A binder for this site faces a chemical compromise: exposed aromatic and aliphatic side chains lie among charged ones, so covering the greasy surface risks stripping water from charges that then need new partners. The target is a cupin type-2 domain-containing protein from Micromonosporaceae.

Target sequence: MRIMTYPVEQGRDITDFGSSGVKFCPLTRIGRGGVAVMHVAAGGEIGRHPATVDQLFVVVAGRGSVCGHDGVWEPIATGKAAFWAAGEEHTTRADEPLVAVVIEVSQETVANHPAS

Starting minibinder, 83 residues: SIPSKKTMKELFKLFAYFVEERREEVEKLSKKEVMKKAFKFLKENGYKDEDIDFFLKSVIAVSEGHGDGNWDPALEDLWLRLQ

The two are predicted to dock like this:
Amino acid sequence: MRIMTYPVEQGRDITDFGSSGVKFCPLTRIGRGGVAVMHVAAGGEIGRHPATVDQLFVVVAGRGSVCGHDGVWEPIATGKAAFWAAGEEHTTRADEPLVAVVIEVSQETVANHPAS
Amino acid sequence: SIPSKKTMKELFKLFAYFVEERREEVEKLSKKEVMKKAFKFLKENGYKDEDIDFFLKSVIAVSEGHGDGNWDPALEDLWLRLQ
Repeated sequence: MRIMTYPVEQGRDITDFGSSGVKFCPLTRIGRGGVAVMHVAAGGEIGRHPATVDQLFVVVAGRGSVCGHDGVWEPIATGKAAFWAAGEEHTTRADEPLVAVVIEVSQETVANHPAS
Repeated sequence: SIPSKKTMKELFKLFAYFVEERREEVEKLSKKEVMKKAFKFLKENGYKDEDIDFFLKSVIAVSEGHGDGNWDPALEDLWLRLQ
């Protein structure tokens, strides 16, 4: 067993795509993707960029808004997750300090759930 | 629209060549400056602006997981994602 931490103070600052208030804490790689934690300060933004593989953005604290390829903003908060398909450009904005578990997975794995 | 996997792999090979040919320069430049020079190189090789833009955004997105100044881990990761 190994205990891993993802405190905001140890996160890598993300400034690409006009991002602000974003700290990135990698946890592990899984095949062609992996798991990380993103911290987004209140009023912060993860700027618009493409998903390189299928992605789940699982909000575990706070609230904000997200959008995908159609540019339509949807509210998101604790207990909700956004799914973005590989190639889909997407953006996140935080209203409160937001913490999300980011899961990047291969298309074949995500495409079979929950419809499998 | 999203470039085909074939186009993305072609752009990847050209970008990897660009980095290796200019290794010393690339290690001294900012990420933004590298992307600007890479865009020009890929355009000179006959690719559309839209395809180059999408590709280079994908490079940037993956690179944020690997730290600055050493492109090799980021390129290895992106190549695996393109398979």

All structures and outcomes here are predictions, with no laboratory measurement behind them.

The binder presents mainly helices 3 and 4 to the target's strands and loops. Each mutant is built from, and compared with, the working design, the best so far. Substituted positions always belong to the binder, and the residues they contact belong to the target.

The first mutant is R81E. In helix 4, Arg81 forms a salt bridge with the target's Glu104, hydrogen-bonds to Thr52 and rests against Val53, though it sits near positively charged Arg29. Predicted affinity decreases sharply, and no reliable pose emerges. Reversing the charge probably turns attraction to Glu104 into repulsion.

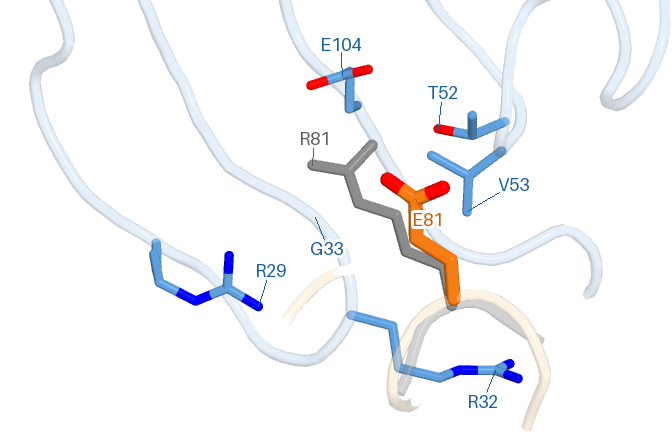
R81E overlaid on the earlier pose, with the old side chain gray, the new one orange, and target residues including Thr52, Val53 and Glu104 blue. Each close-up shows one of several predicted models, with close polar atoms joined by dashes; some don't hold up in repeat predictions, and the text doesn't count them.

G65D adds a carboxylate to helix 3, where Gly65 only grazes the target's Arg12 and Phe24. The modelled interface deteriorates badly, leaving the binder's placement uncertain. A charge beside a phenyl ring may lose water without adequate compensation.

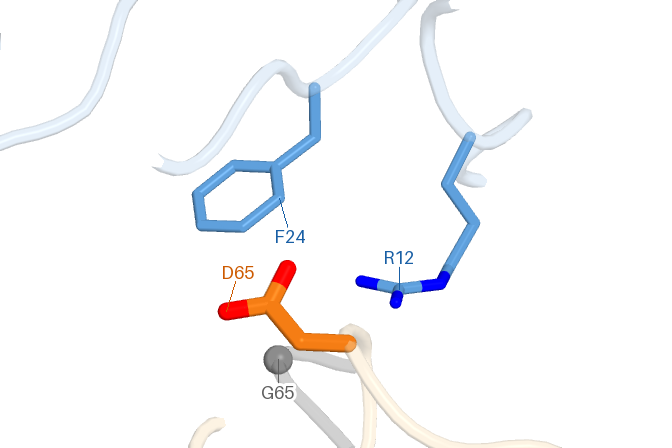
G65D overlaid on the earlier pose, beside target Arg12 and Phe24.

K57R+A61L alters two helix 3 residues that lie against the target's Phe17; Lys57 also touches Pro50 and pairs with Glu89. A large decrease in predicted affinity follows, with no dependable pose. Crowding is plausible, but either substitution could be responsible.

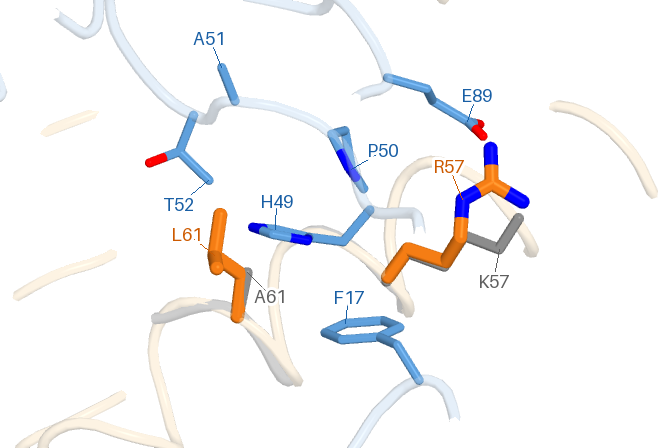
K57R+A61L overlaid on the earlier pose, near target Phe17, Pro50 and Glu89.

In S58T+D77Q, Ser58 starts out brushing the target's Pro50 and Thr52, while Asp77 in helix 4 forms a salt bridge with Arg29. The modelled interface deteriorates, and the pose is doubtful. Neutral glutamine cannot preserve that ion pair, although threonine may share the blame.

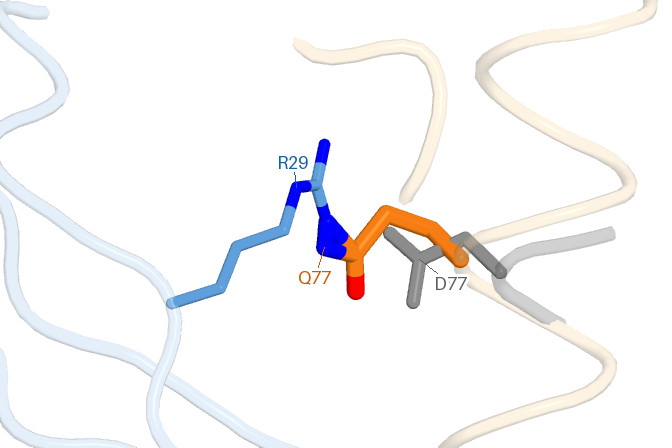
D77Q beside target Arg29.

R81A removes the long side chain that reaches the target's Thr52, Val53 and Glu104. Predicted affinity decreases steeply, again without a trustworthy pose. Since alanine introduces no repulsion, arginine's own contacts appear to matter.

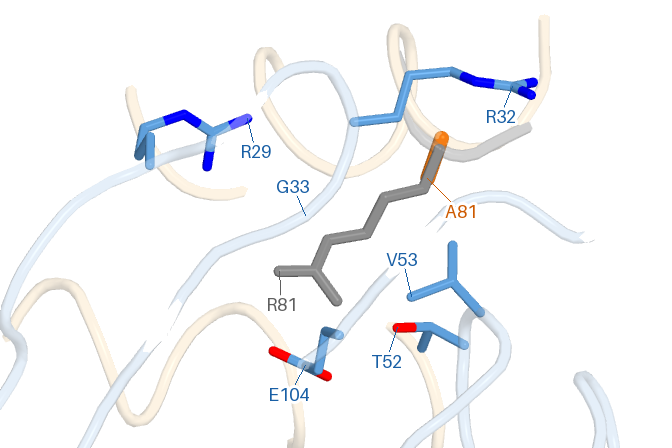
R81A overlaid on the earlier pose, near target Thr52, Val53 and Glu104.

G65W puts an indole where glycine skims the target's Arg12 and Phe24. The modelled interface improves greatly. Trp65 covers Phe24, Pro26, Gly34, Val35, Ala36 and Glu104, and hydrogen-bonds to Glu104. A broad ring with one polar NH seems well matched to this largely nonpolar strand surface with its acidic neighbor. This mutant becomes the working design.

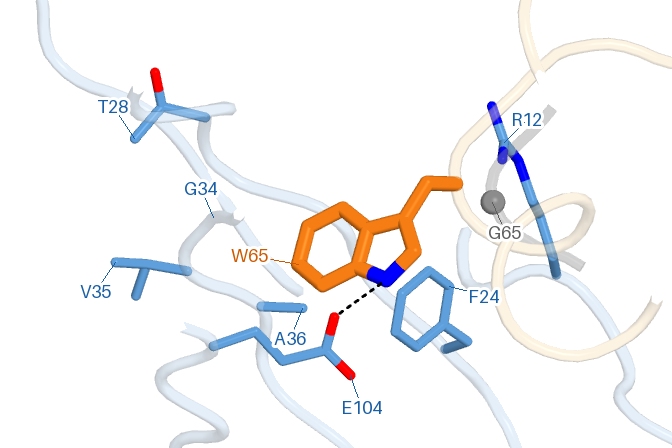
G65W among target Phe24, Gly34, Val35, Ala36 and Glu104.

Next comes D77A, at an aspartate that now only lightly touches the target's Arg29 and Arg32. Predicted affinity decreases substantially. Ala77 makes no lasting contact, and the binder's Ala61 leaves Phe17. Such light contacts hardly explain the loss, though a negative charge near two arginines may help at a distance.

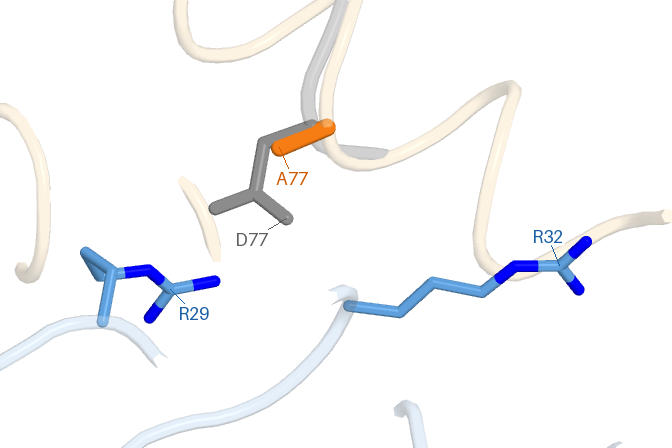
D77A near target Arg29 and Arg32.

K57Y+R81E replaces the lysine resting on the target's Phe17 and Pro50, together with the arginine paired with Glu104. The modelled interface deteriorates severely, and no convincing pose remains. R81E was damaging alone, so little can be inferred about tyrosine.

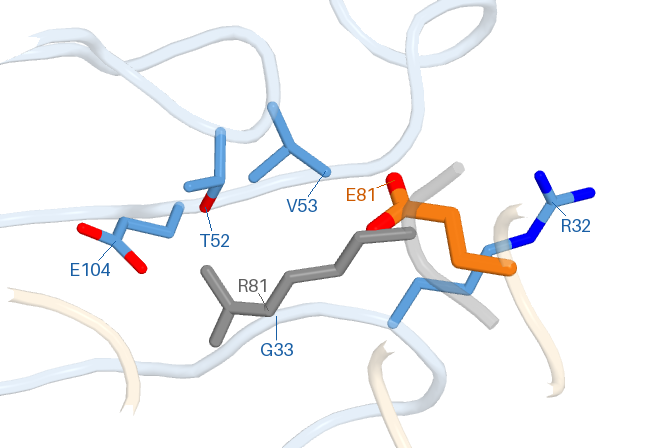
R81E overlaid on the earlier pose, near target Arg32, Thr52, Val53 and Glu104.

A61W+W65V moves the tryptophan one helical turn, from the patch spanning the target's Phe24 and Glu104 to the alanine touching Phe17. Predicted affinity decreases. Trp61 reaches Ile14, Phe17, Met38, Ile46 and His49, but Val65 packs against Phe24 alone, with a backbone hydrogen bond to Arg12. The newly covered patch apparently fails to repay the one vacated.

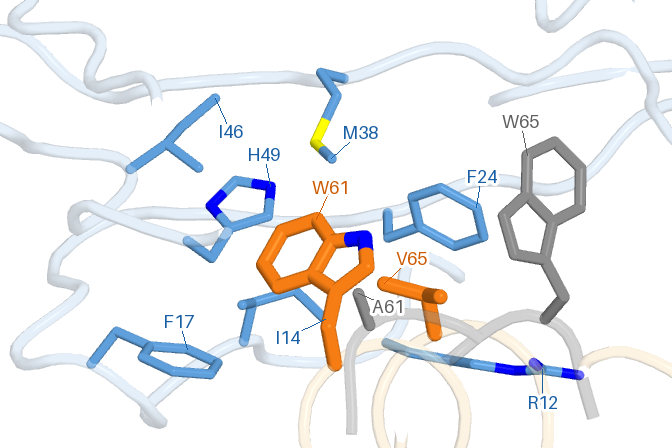
A61W+W65V among target Ile14, Phe17, Phe24, Met38, Ile46 and His49.

A61V+L78R changes the alanine against the target's Phe17 and a helix 4 leucine with no persistent target contact. The modelled interface deteriorates markedly. Val61 touches Phe17 and Thr52, Arg78 approaches Arg29, and the binder shifts position. Repulsion between the arginines, valine's branching, or both could be the cause.

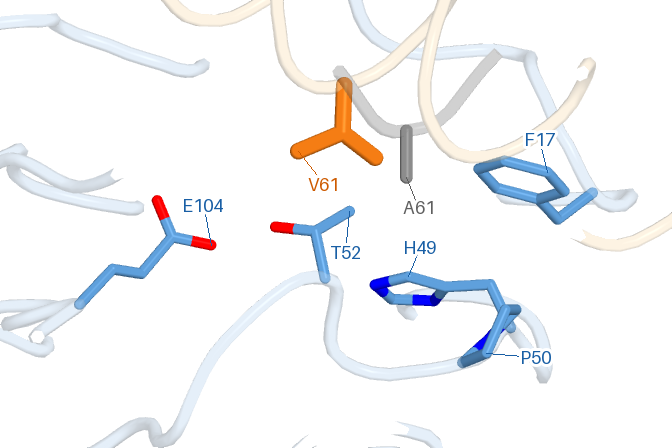
A61V near target Phe17, His49, Pro50 and Thr52.

With V62A+Q83S, the affected residues are a helix 3 valine lying against the target's Thr52 and the terminal glutamine, which grazes Arg32. Predicted affinity decreases by a wide margin. Ala62 loses steady contact, while Ser83 merely brushes Arg32, Asn112 and His113. Lost valine packing is the likelier explanation, but it is not tested separately.

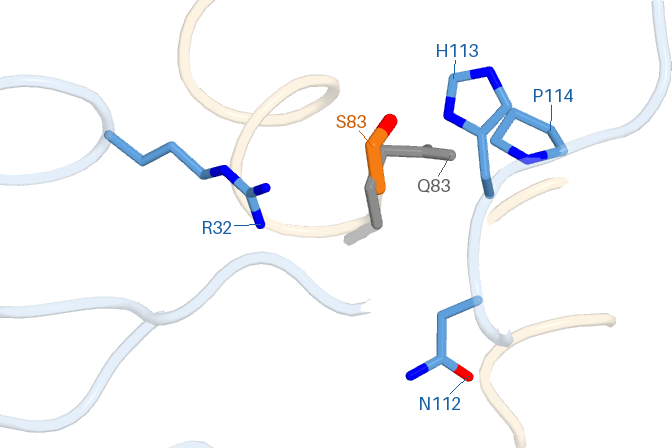
Q83S near target Arg32, Asn112 and His113.

K31E+A61S changes a helix 2 lysine, currently salt-bridged to the target's Asp16, and the alanine on Phe17. Here the modelled interface deteriorates. Glu31 puts one negative charge beside another, a plausible penalty, and Ser61 only skims Phe17, His49 and Pro50.

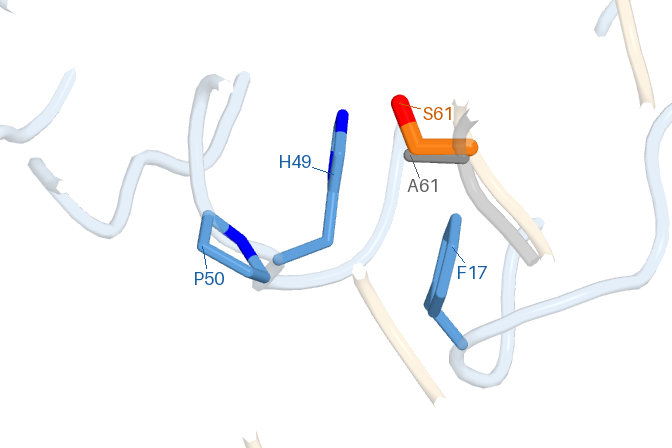
A61S near target Phe17, His49 and Pro50.

W65F substitutes a smaller aromatic ring for the indole that spans the target's Phe24, Pro26, Gly34 to Ala36, and Glu104. The result is a large decrease in predicted affinity. Phe65 keeps Phe24 but turns toward Ile14, Met38 and His49, and its ring cannot donate a hydrogen bond to Glu104. Aromatic character alone seems insufficient without tryptophan's reach and shape.

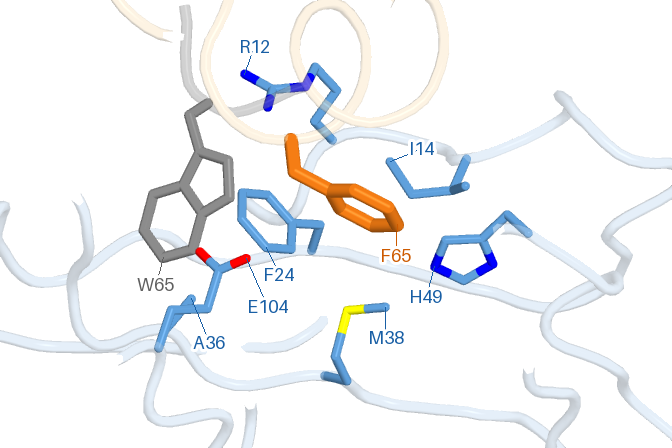
W65F among target Ile14, Phe24, Met38, His49 and Glu104.

E64W replaces a helix 3 glutamate that touches the target's Ile14, makes a backbone hydrogen bond with Arg12, and sits near the similarly charged Asp16. Predicted affinity increases. Trp64 retains the backbone bond, hydrogen-bonds to Asp16, and nestles among Ile14, Phe17, Phe24, Met38, Ile46 and His49. It probably both relieves repulsion and fills the patch Trp61 reached, this time with Trp65 intact. The working design takes on E64W.

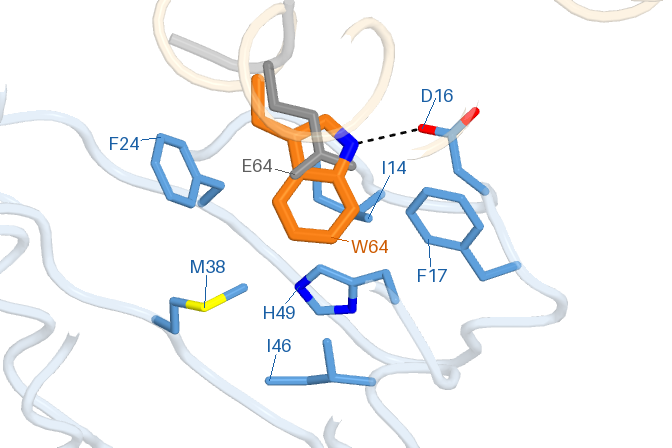
E64W among target Ile14, Asp16, Phe17, Phe24, Met38, Ile46 and His49.

S58Y+H66Y enlarges two lightly engaged helix 3 residues, Ser58 near the target's Pro50 and Thr52, and His66 near Arg12 and Arg29. The modelled interface improves. Tyr58 lies against Pro50 and Thr52 and hydrogen-bonds to the backbone of Ala51 and Gly87, while the binder's Lys57 regains its Glu89 salt bridge. Tyr66 remains peripheral, so the contacts point to Tyr58, without isolating it. Both substitutions are carried forward.

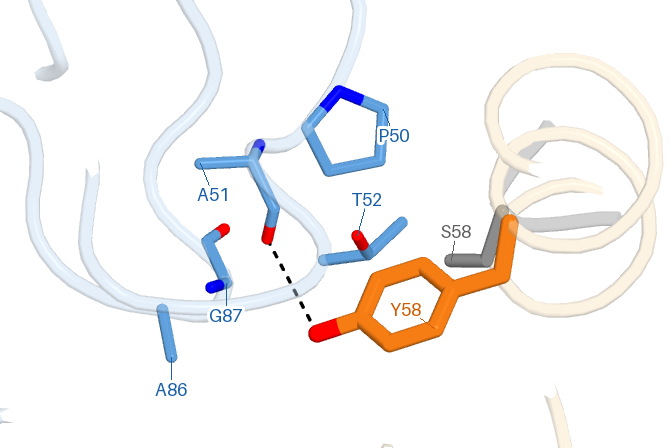
S58Y beside target Pro50, Ala51, Thr52 and Gly87.

A61S now appears alone, at an alanine left just brushing the target's Phe17, His49 and Thr52. Predicted affinity is essentially unchanged. Ser61 makes similarly faint contacts, adding Pro50. This tolerance casts suspicion on K31E in the earlier pair, although the background has since changed. The working design keeps alanine.

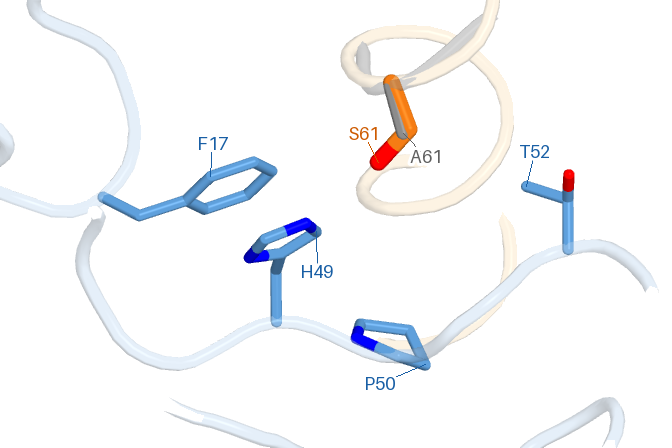
A61S near target Phe17, His49, Pro50 and Thr52.

W64F shrinks the ring that touches the target's Ile14, Phe17, Phe24 and His49 and hydrogen-bonds to Asp16. The modelled interface deteriorates. Phe64 preserves much of the packing but loses His49 and the Asp16 hydrogen bond, suggesting that indole contributes both size and a donor.

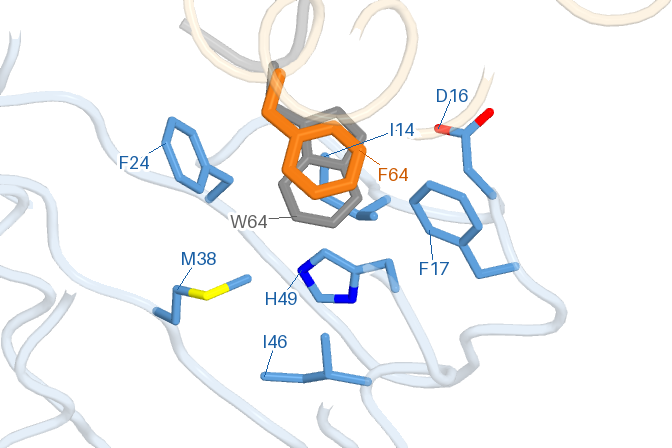
W64F among target Ile14, Asp16, Phe17, Phe24 and His49.

Y58T+G67D changes the tyrosine bridging the target's Pro50, Ala51, Thr52 and Gly87, and a loop glycine grazing Arg12. Predicted affinity decreases. Asp67 gains a salt bridge with Arg12, but Thr58 retains only Thr52. An exposed ion pair may not compensate for the lost ring and hydrogen bonds, and replacing flexible glycine could carry its own cost.

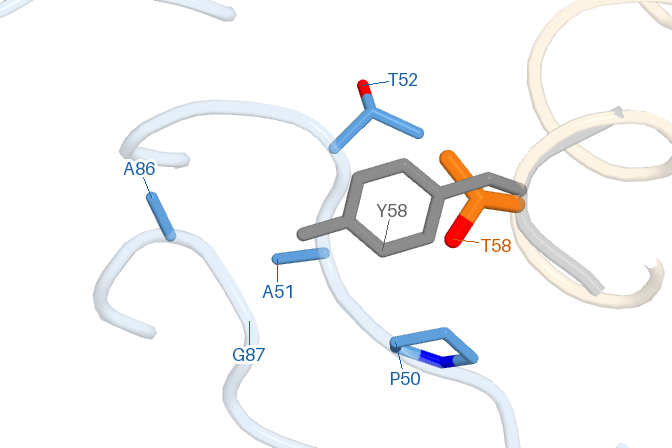
Y58T beside target Pro50, Ala51, Thr52 and Gly87.

K57A+I60V trims two helix 3 residues: Lys57 touches the target's Phe17 and Pro50 and pairs with Glu89, while Ile60 rests on Asp16 and Phe17. The modelled interface holds about level. Both smaller residues keep their packing partners, so the lost salt bridge appears dispensable here. Neither substitution is retained.

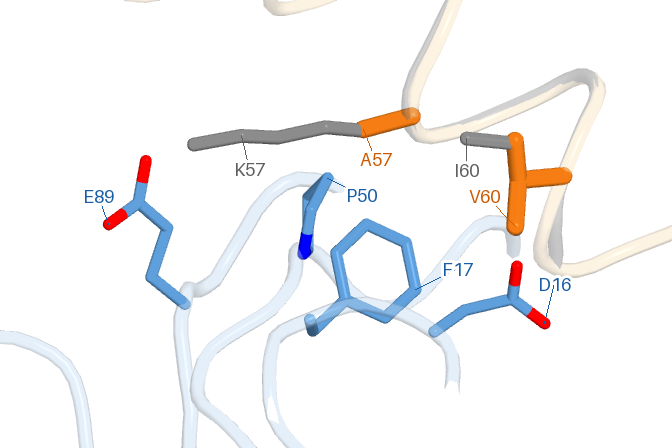
K57A+I60V near target Asp16, Phe17, Pro50 and Glu89.

The best design overall is S58Y+E64W+G65W+H66Y, with a confidently modelled interface and far higher predicted affinity than the starting binder.

Final sequence: SIPSKKTMKELFKLFAYFVEERREEVEKLSKKEVMKKAFKFLKENGYKDEDIDFFLKYVIAVSWWYGDGNWDPALEDLWLRLQ

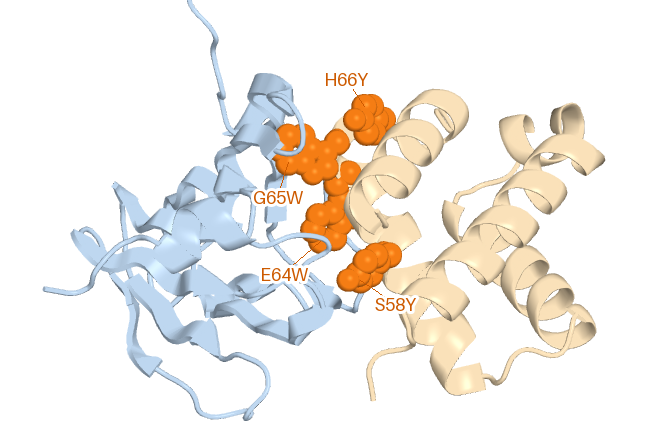
The final complex, with the target pale blue, the binder pale orange, and side chains that differ from the start as orange spheres.

The predictions favor two neighboring tryptophans on binder helix 3. Trp65 covers the target's strand surface from Phe24 to Glu104; its hydrogen bond to Glu104 is absent from the final model, so packing may be its main contribution. Trp64 fills the patch around Ile14, Phe17 and His49 while hydrogen-bonding to Asp16. Phenylalanine is a poorer choice at either position. Tyr58, combining a ring against Pro50 with a hydroxyl for the target backbone, also looks favorable, though it is only tested alongside other substitutions.

Around these rings, the models favor keeping the binder's Arg81 opposite Glu104 and Asp77 near Arg29, and, less certainly, Lys31 near Asp16 and Val62 against Thr52. Positions 57 and 60 tolerate smaller side chains, and position 61 accepts alanine or serine. The changes to avoid are shrinking the aromatic anchors, putting aspartate at position 65, stripping the charge from position 77 or 81, and facing the target's charges with charges of the same sign.